# Mutations in a nanobody designed against a four-helix bundle protein

The target is a four-helix bundle protein from the Patescibacteria group, or possibly one domain of it.

Target sequence: MIYDVTDPDVYNRAVKALKLVYNLEKQIPNSHFKLRVQLTSAAEGIPAHLAEGFAKRRFVKEWKRFLEIAMGSSDEVITHARVIEILAAHAQYIDKALCQKVIDEYKIISKQINKLRNNWIDYNKK

Starting nanobody, numbered sequentially along the chain: QVQLVESGGGLVQVGGSLRLSCVVSGSVLILIRMGWYRQAPGKRREMVADIMLLGNAEYAGSVKGRFTISRDNAKKTSYLQMNNVKPEDTGVYYCRLKYLRPYWGQGTQVTVSS

Modelled complex:
Amino acid sequence: MIYDVTDPDVYNRAVKALKLVYNLEKQIPNSHFKLRVQLTSAAEGIPAHLAEGFAKRRFVKEWKRFLEIAMGSSDEVITHARVIEILAAHAQYIDKALCQKVIDEYKIISKQINKLRNNWIDYNKK
Amino acid sequence: QVQLVESGGGLVQVGGSLRLSCVVSGSVLILIRMGWYRQAPGKRREMVADIMLLGNAEYAGSVKGRFTISRDNAKKTSYLQMNNVKPEDTGVYYCRLKYLRPYWGQGTQVTVSS
Repeated sequence: MIYDVTDPDVYNRAVKALKLVYNLEKQIPNSHFKLRVQLTSAAEGIPAHLAEGFAKRRFVKEWKRFLEIAMGSSDEVITHARVIEILAAHAQYIDKALCQKVIDEYKIISKQINKLRNNWIDYNKK
Repeated sequence: QVQLVESGGGLVQVGGSLRLSCVVSGSVLILIRMGWYRQAPGKRREMVADIMLLGNAEYAGSVKGRFTISRDNAKKTSYLQMNNVKPEDTGVYYCRLKYLRPYWGQGTQVTVSS
């Protein structure tokens, strides 16, 4: 079997989900600069850690370590999006529905990463 | 390892144009956020432009409307098109890649002369 650096379905989902995050980022004013950076850094870290871990997947402990980091980053996106949702209650320029879309999408991503971590089969072992 | 190599720097006259390139080599599987920073003599390194995976770009106010950042993912390259350059654009320009951690190039000198 040829190992491809193309990652599982969750990698592709995490890359596609960046569109939602960048759309939300555009609505966060400079007065909340730290929150904006924290949101985007967490989201951008997910596909990077998934890609790096998948490339090292022959080492099961390393692969699972990267999966844990990626899942933690996904949970951080959810946390930041909930804070932004609270801000949206006081700021008409932040789309509350977009906050909810980000939260819902990253809940799925976190579940998929956890499932991948728990169910991983090392193709080089019997 | 990850290496970033800038090119395209040099001497350019006020009001002229220059295009900088940054080629990423090594074990980088996805180029999420690439950027350009600059440092003038005696000053702090400052952000010039960032470009995200999906093509969204951000610019420092001092270069907005004059500089354009772009990327070619197939070539693992980012570009900074510098138009209508001013004396204050003089400095060393550094490429930056954020992949698990920040990586920096060695820099390329840009000198704007009258």

All structures and mutational effects described here come from computation, not from experiment.

## The CDR2 loop

Against the target, the L54I variant is predicted to perform worse than the reference, meaning the best design so far, which at this stage is the starting nanobody. Binder Leu54 in CDR2 rests against target Lys19, whereas the isoleucine variant has no reliably modelled binding mode. The two side chains are equal in size and similarly hydrophobic, so the cost probably comes from shape, with isoleucine branching closer to the backbone.

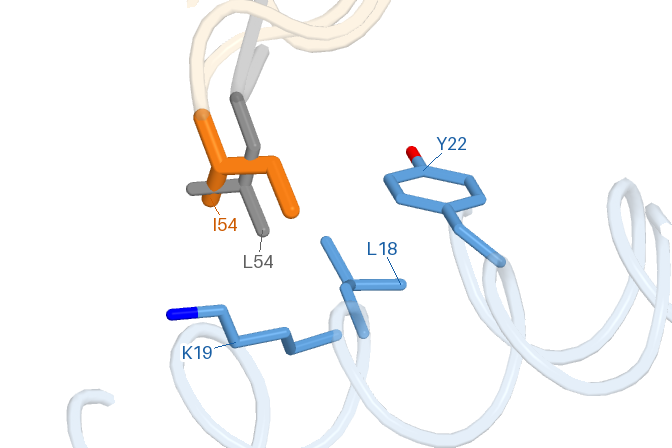
The L54I site with target Leu18, Lys19 and Tyr22, showing the old side chain in gray, the new one in orange and target residues in blue. Only one of the repeated predictions is pictured each time, with dashes for its possible hydrogen bonds; only those that persist from model to model count as bonds in the text.

Combining that mutation with a second, as M52I/L54I, gives much weaker predicted binding than the reference. Binder Met52 normally lies against target Tyr22, near the Leu54 contact with Lys19, and the double mutant cannot be placed with confidence. The drop exceeds that of L54I alone, which suggests that flexible methionine fits the tyrosine ring better than a stiffer, branched residue does.

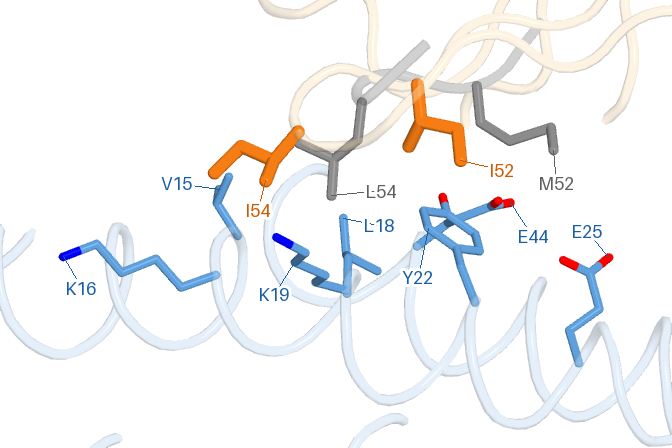
The M52I/L54I sites with nearby target residues, including Leu18, Lys19, Tyr22 and Glu25.

The binder carrying L54S falls far short of the reference in predicted binding. Its position on the target is uncertain, but a small, polar serine would be unlikely to cover the hydrocarbon stem of target Lys19 as leucine does. Together with L54I, this points to a need for both nonpolar bulk and a suitable shape. The reference keeps Leu54.

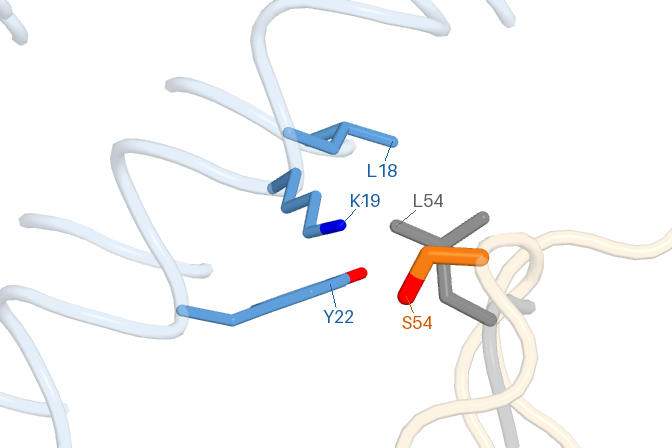
The L54S site with target Leu18, Lys19 and Tyr22.

## CDR1 and its partners in the other loops

The complex with the S27D variant is predicted to be less tight than the reference complex. Binder Ser27 in CDR1 only grazes target Glu52, and no dependable arrangement emerges with aspartate in its place. Repulsion between the two acidic side chains is a plausible cause, although so marginal a contact is weak evidence.

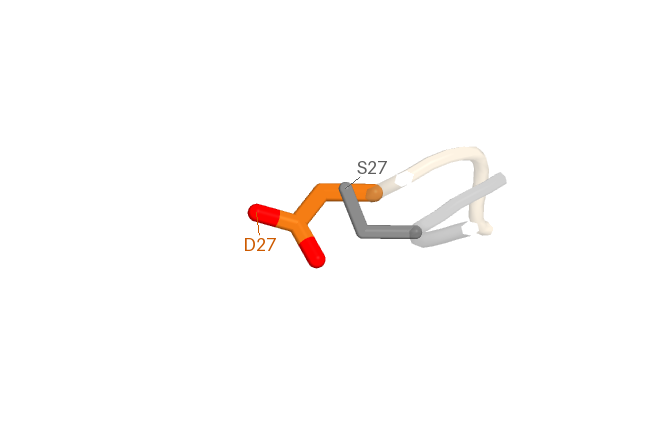
The S27D site, with no target residue near enough to be drawn.

The L29E/I30L variant is expected to perform far worse against the target than the reference. Binder Leu29 covers target Ala51 and Ile30 meets target Tyr11, both nonpolar contacts, while the variant has no well-defined fit. Glutamate would bring a charge to the alanine surface, close to acidic Glu52, and leucine would reshape the neighbouring contact. Either mutation could be responsible.

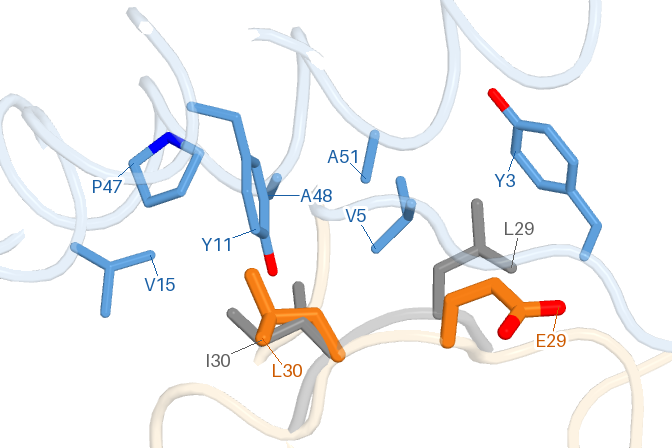
The L29E/I30L sites with nearby target residues, including Tyr11, Pro47, Ala48 and Ala51.

For I32V/E58K, the prediction is much poorer binding than the reference. Binder Ile32 in CDR1 sits against target Glu44 and Pro47, and binder Glu58 in CDR2 lies near the like-charged target Glu25. Valine shortens the first side chain, and lysine could in principle turn the repulsion at the second into attraction. The modelled complex is unreliable, however, and the separate effects of the two mutations are unknown.

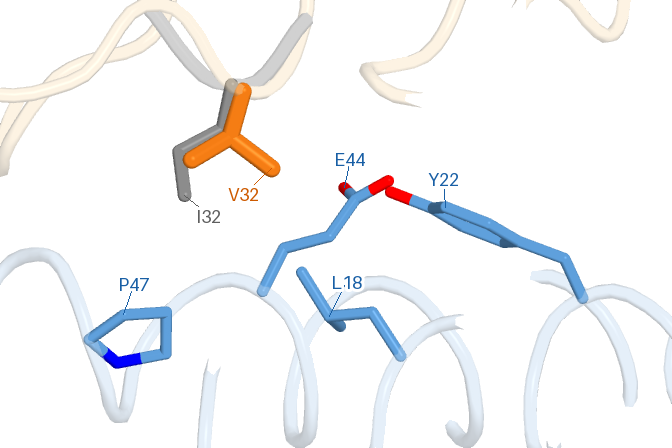
The I32V site of the double mutant with target Leu18, Tyr22, Glu44 and Pro47.

Carrying Y99T/L100Q in CDR3, the binder lags far behind the reference in computed binding. In the reference, binder Tyr99 contacts target Ala48 and hydrogen-bonds to Glu52, while Leu100 lies across target Ala48, His49 and Glu52. The variant finds no convincing placement. Losing an aromatic ring and a nonpolar side chain together probably removes much of the cover on this helix, though the loss cannot be divided between them.

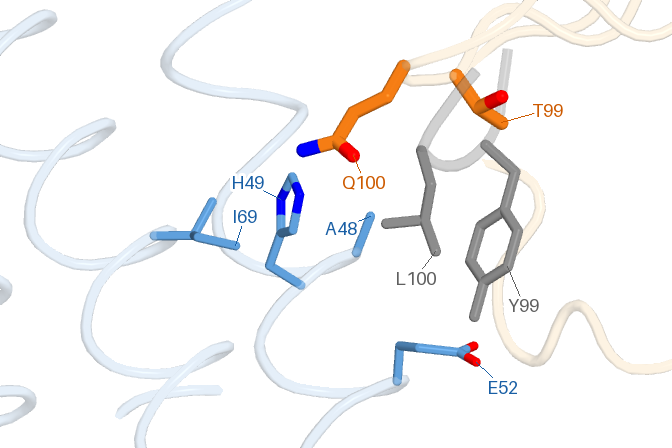
The Y99T/L100Q variant laid onto the earlier design's pose, with target Ala48, His49, Glu52 and Ile69.

The L29Y variant is predicted to form a tighter complex than the reference. Where binder Leu29 reaches only target Ala51, Tyr29 extends over Ala51, Glu52 and Ala55. Alanines leave a helix face open to a broad side chain, and the gain likely comes from the ring covering more of that face. L29Y is carried forward as the new reference.

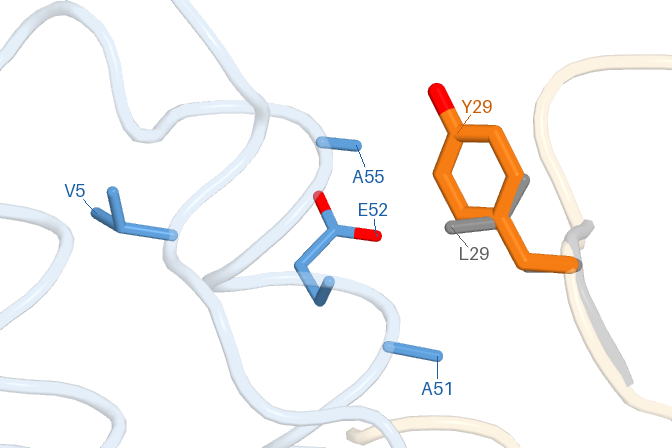
The L29Y site with target Val5, Ala51, Glu52 and Ala55.

## Positions at the margin of the interface

Against the target, the L53W variant is predicted to do far worse than the reference. Binder Leu53 in CDR2 makes only glancing contact with target Val15, and with tryptophan the binding mode becomes uncertain. A light contact evidently need not mean spare room, as the bulky indole may crowd the target helix or disturb the loop.

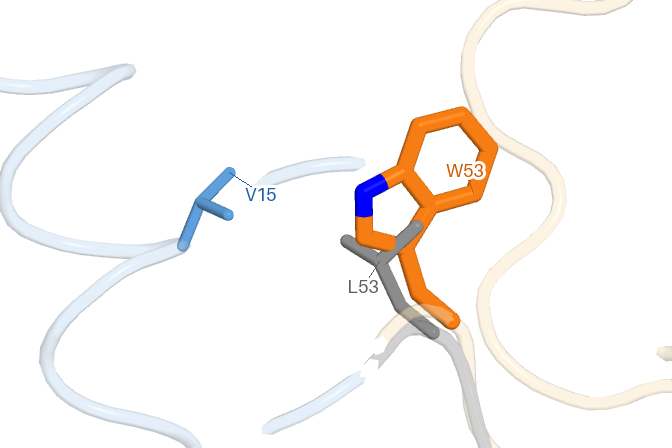
The L53W variant laid onto the earlier design's pose, with target Val15.

With P102Y, predicted binding is much stronger than that of the reference. Neither proline nor tyrosine at this CDR3 position of the binder makes lasting contact with the target, so direct contacts do not explain the gain. Proline restricts the backbone, and replacing it may let the loop present Tyr99 and Leu100 more favorably. The reference now carries L29Y/P102Y.

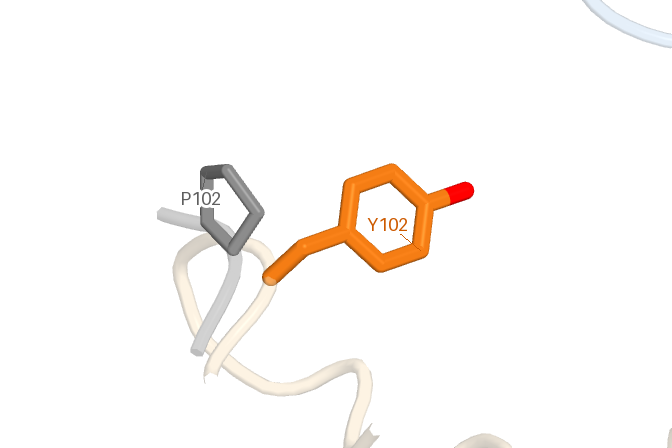
The P102Y site, with no target residue near enough to be drawn.

The binder carrying Y102E underperforms this new reference in predicted binding. Like tyrosine, glutamate stays clear of the target, again leaving the result unexplained by contacts. Since neither residue is proline, backbone freedom is probably not all that matters here, and the ring may help support the loop or the added charge may be unfavorable. Tyr102 is retained.

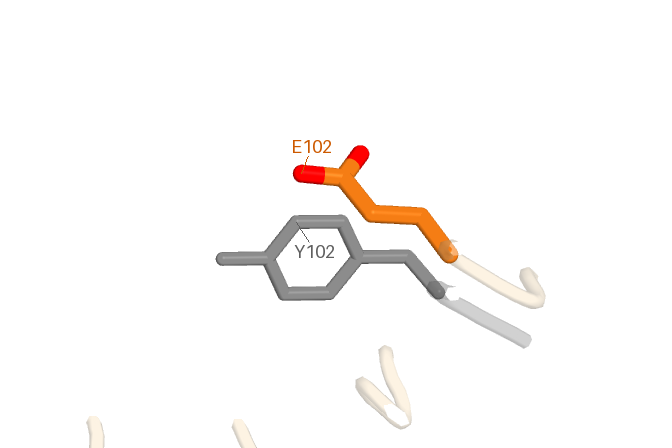
The Y102E site, which has no target residues within drawing range.

## The target helix from Glu44 to Glu52

The complex with the I32R variant is computed to be far less tight than the reference complex. Binder Ile32 fits against target Glu44 and Pro47, and the arginine variant yields no trustworthy model of binding. Although Glu44 is acidic, it already forms a salt bridge with binder Arg33. Position 32 appears to need compact nonpolar packing more than an additional positive charge.

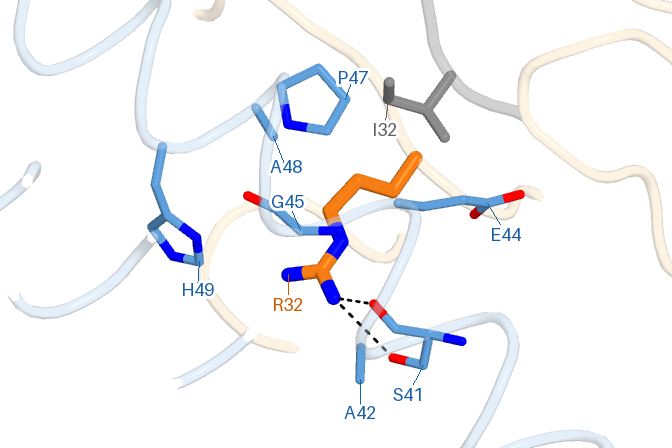
The I32R site with nearby target residues, including Ser41, Glu44, Pro47 and Ala48.

The E58R/Y99D variant is expected to perform much worse than the reference. It replaces binder Glu58, near target Glu25, along with Tyr99, which in this reference lies against target Ala48 and Glu52 and hydrogen-bonds to the latter. How the variant would sit is unresolved. Aspartate would remove the ring and set a negative charge near Glu52, but the arginine may also contribute to the loss.

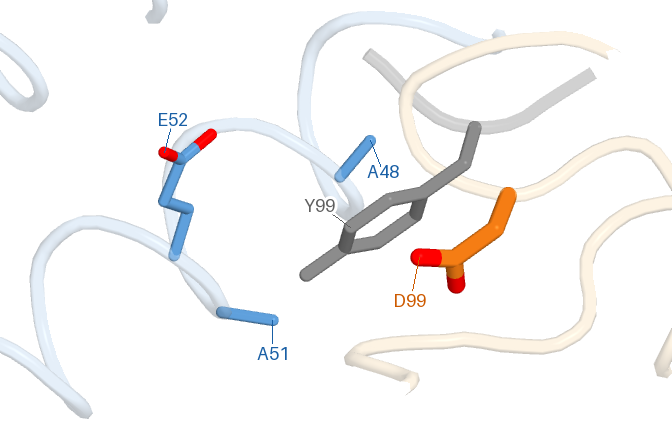
The Y99D site of the double mutant with target Ala48, Ala51 and Glu52.

For L100R, the calculation gives far weaker binding than the reference. Binder Leu100 spans target Ala48, His49 and Glu52, and no stable placement is found once it becomes arginine. As at position 32, a nearby glutamate does not make a basic residue a good substitute. This result and Y99T/L100Q are both consistent with a need for a nonpolar side chain at position 100.

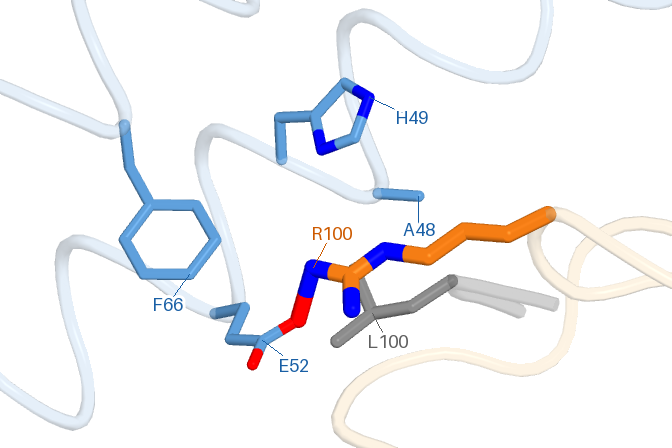
The L100R site with target Ala48, His49, Glu52 and Phe66.

## Contacts across both target helices

Carrying L53N/L54W, the binder trails the reference by a wide margin in predicted binding. In the current reference, binder Leu53 rests on target Val15, and Leu54 nestles among target Leu18, Lys19 and Tyr22. The variant's orientation is poorly determined. Asparagine would make the first contact polar and tryptophan could overfill the second, and either could account for the result.

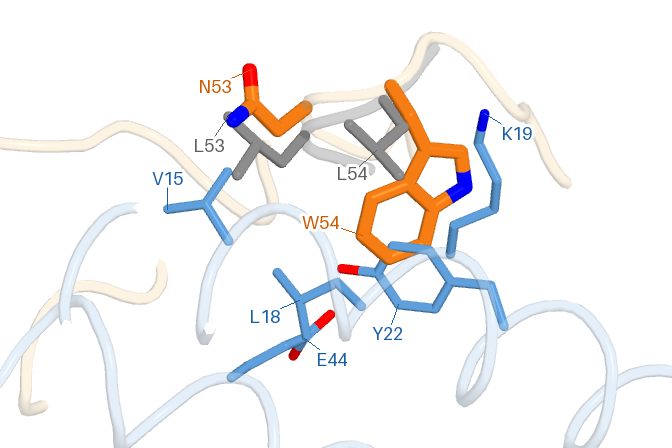
The L53N/L54W variant laid onto the earlier design's pose, with target Val15, Leu18, Lys19, Tyr22 and Glu44.

The Y99V variant is predicted to bind much less tightly than the reference. Binder Val99 only brushes target Ala48, and the packing and hydrogen bond that tyrosine makes with Glu52 are gone. Elsewhere, the binder loses the contacts of Leu54 with target Lys19 and of Leu100 with Glu52, as well as the hydrogen bond from Lys98 to target Ser41.

New contacts form between binder Ile30 and target Ala51 and between binder Leu54 and target Val15, and Lys98 gains a salt bridge to target Glu44, but these do not compensate. Changes in all the CDR loops suggest that Tyr99 helps set the position of the whole nanobody.

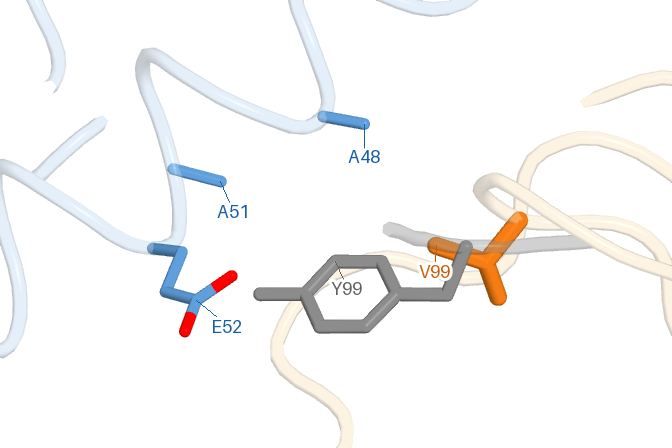
The Y99V site with target Ala48, Ala51 and Glu52.

Against the target, the E58Y variant is predicted to perform worse than the reference. The mutation removes the like-charge pairing of binder Glu58 with target Glu25, and the tyrosine settles against target Lys26. Both changes look favorable, so the contacts do not account for the outcome. A large ring may simply be a poor fit at this charged edge.

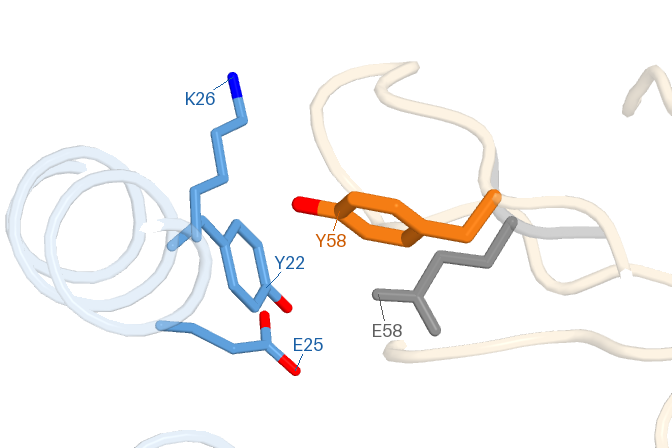
The E58Y site with target Tyr22, Glu25 and Lys26.

With L53N/Y99F, expected binding is far below that of the reference. Binder Leu53 normally covers target Val15 and Tyr99 meets Ala48 and Glu52, but the variant's contacts cannot be assigned reliably. Phenylalanine keeps the ring while lacking the hydroxyl that can hydrogen-bond to Glu52. Because the polar L53N mutation is also present, the result does not establish how much that hydroxyl matters.

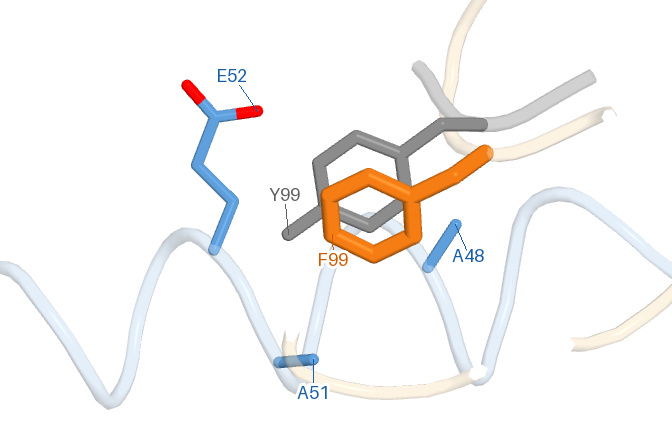
The Y99F site of the double mutant with target Ala48, Ala51 and Glu52.

The binder carrying I30V/E58D outperforms the reference in predicted binding. Binder Ile30 contacts target Tyr11 and Pro47, whereas Val30 lies against Ala51. Asp58 no longer makes the close approach to target Glu25 and only skims Lys26, while binder Leu54 gains a contact with target Val15.

Both mutations shorten a side chain while preserving its character, which may ease charge repulsion and let the loops seat better. Neither is tested alone, so the credit belongs to the pair, and both are carried forward.

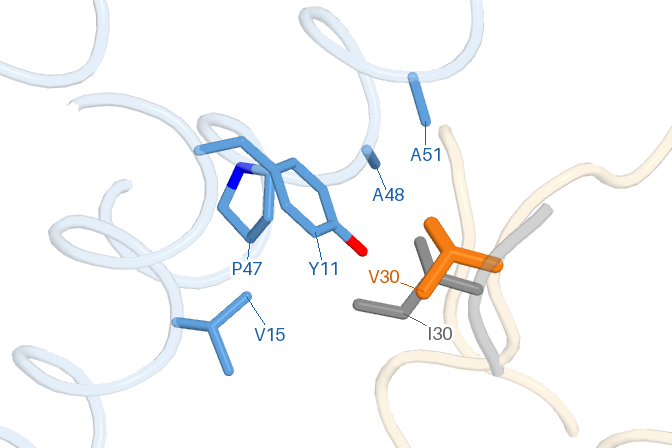
The I30V site of the double mutant with target Tyr11, Val15, Pro47, Ala48 and Ala51.

## The resulting design and the target's preferences

The best design overall is L29Y/I30V/E58D/P102Y. It is predicted to bind far better than the starting nanobody, and its interface is modelled with confidence.

Final sequence: QVQLVESGGGLVQVGGSLRLSCVVSGSVYVLIRMGWYRQAPGKRREMVADIMLLGNADYAGSVKGRFTISRDNAKKTSYLQMNNVKPEDTGVYYCRLKYLRYYWGQGTQVTVSS

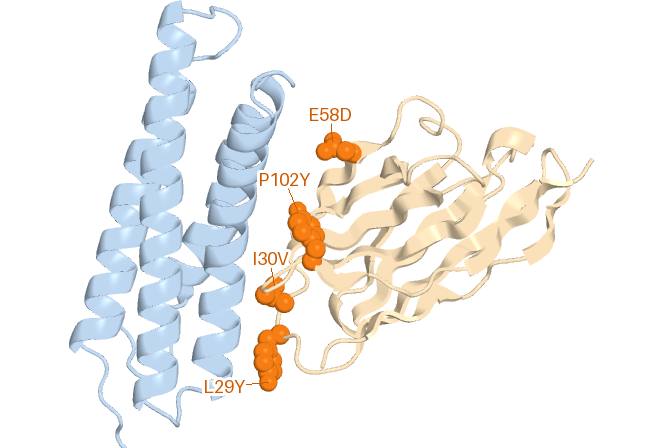
The whole final complex, with the target in pale blue, the binder in pale orange and the side chains that differ from the start as orange spheres.

The predictions favor a binder that covers the target helix from Pro47 to Ala55 with aromatic and nonpolar side chains. Binder Tyr29 spans target Ala51, Glu52 and Ala55, with Val30 alongside on Ala51 and Ile32 against Glu44, Pro47 and Ala48. Tyr99 combines packing on Ala48 with a hydrogen bond to Glu52, and Leu100 covers Ala48, His49 and Glu52. Binder Arg33 and Lys98 form salt bridges to target Glu44, and Lys98 also hydrogen-bonds to the backbone of Ser41, although neither binder residue is tested by mutation.

On the other helix, the predictions favor medium-sized hydrophobic residues, with binder Met52 against target Tyr22, Leu53 against Val15, and Leu54 against Val15 and Lys19. Outside the main contacts, they favor tyrosine at binder position 102, for reasons the contacts do not reveal, and aspartate at 58 when paired with Val30.

They disfavor arginine in place of binder Ile32 or Leu100 despite the nearby target glutamates, an acid at position 27 or 102, a bulky ring at 53 or 58, and a small residue at 99. At position 54, even the change from leucine to isoleucine weakens predicted binding, so side-chain shape appears to matter as well as hydrophobicity.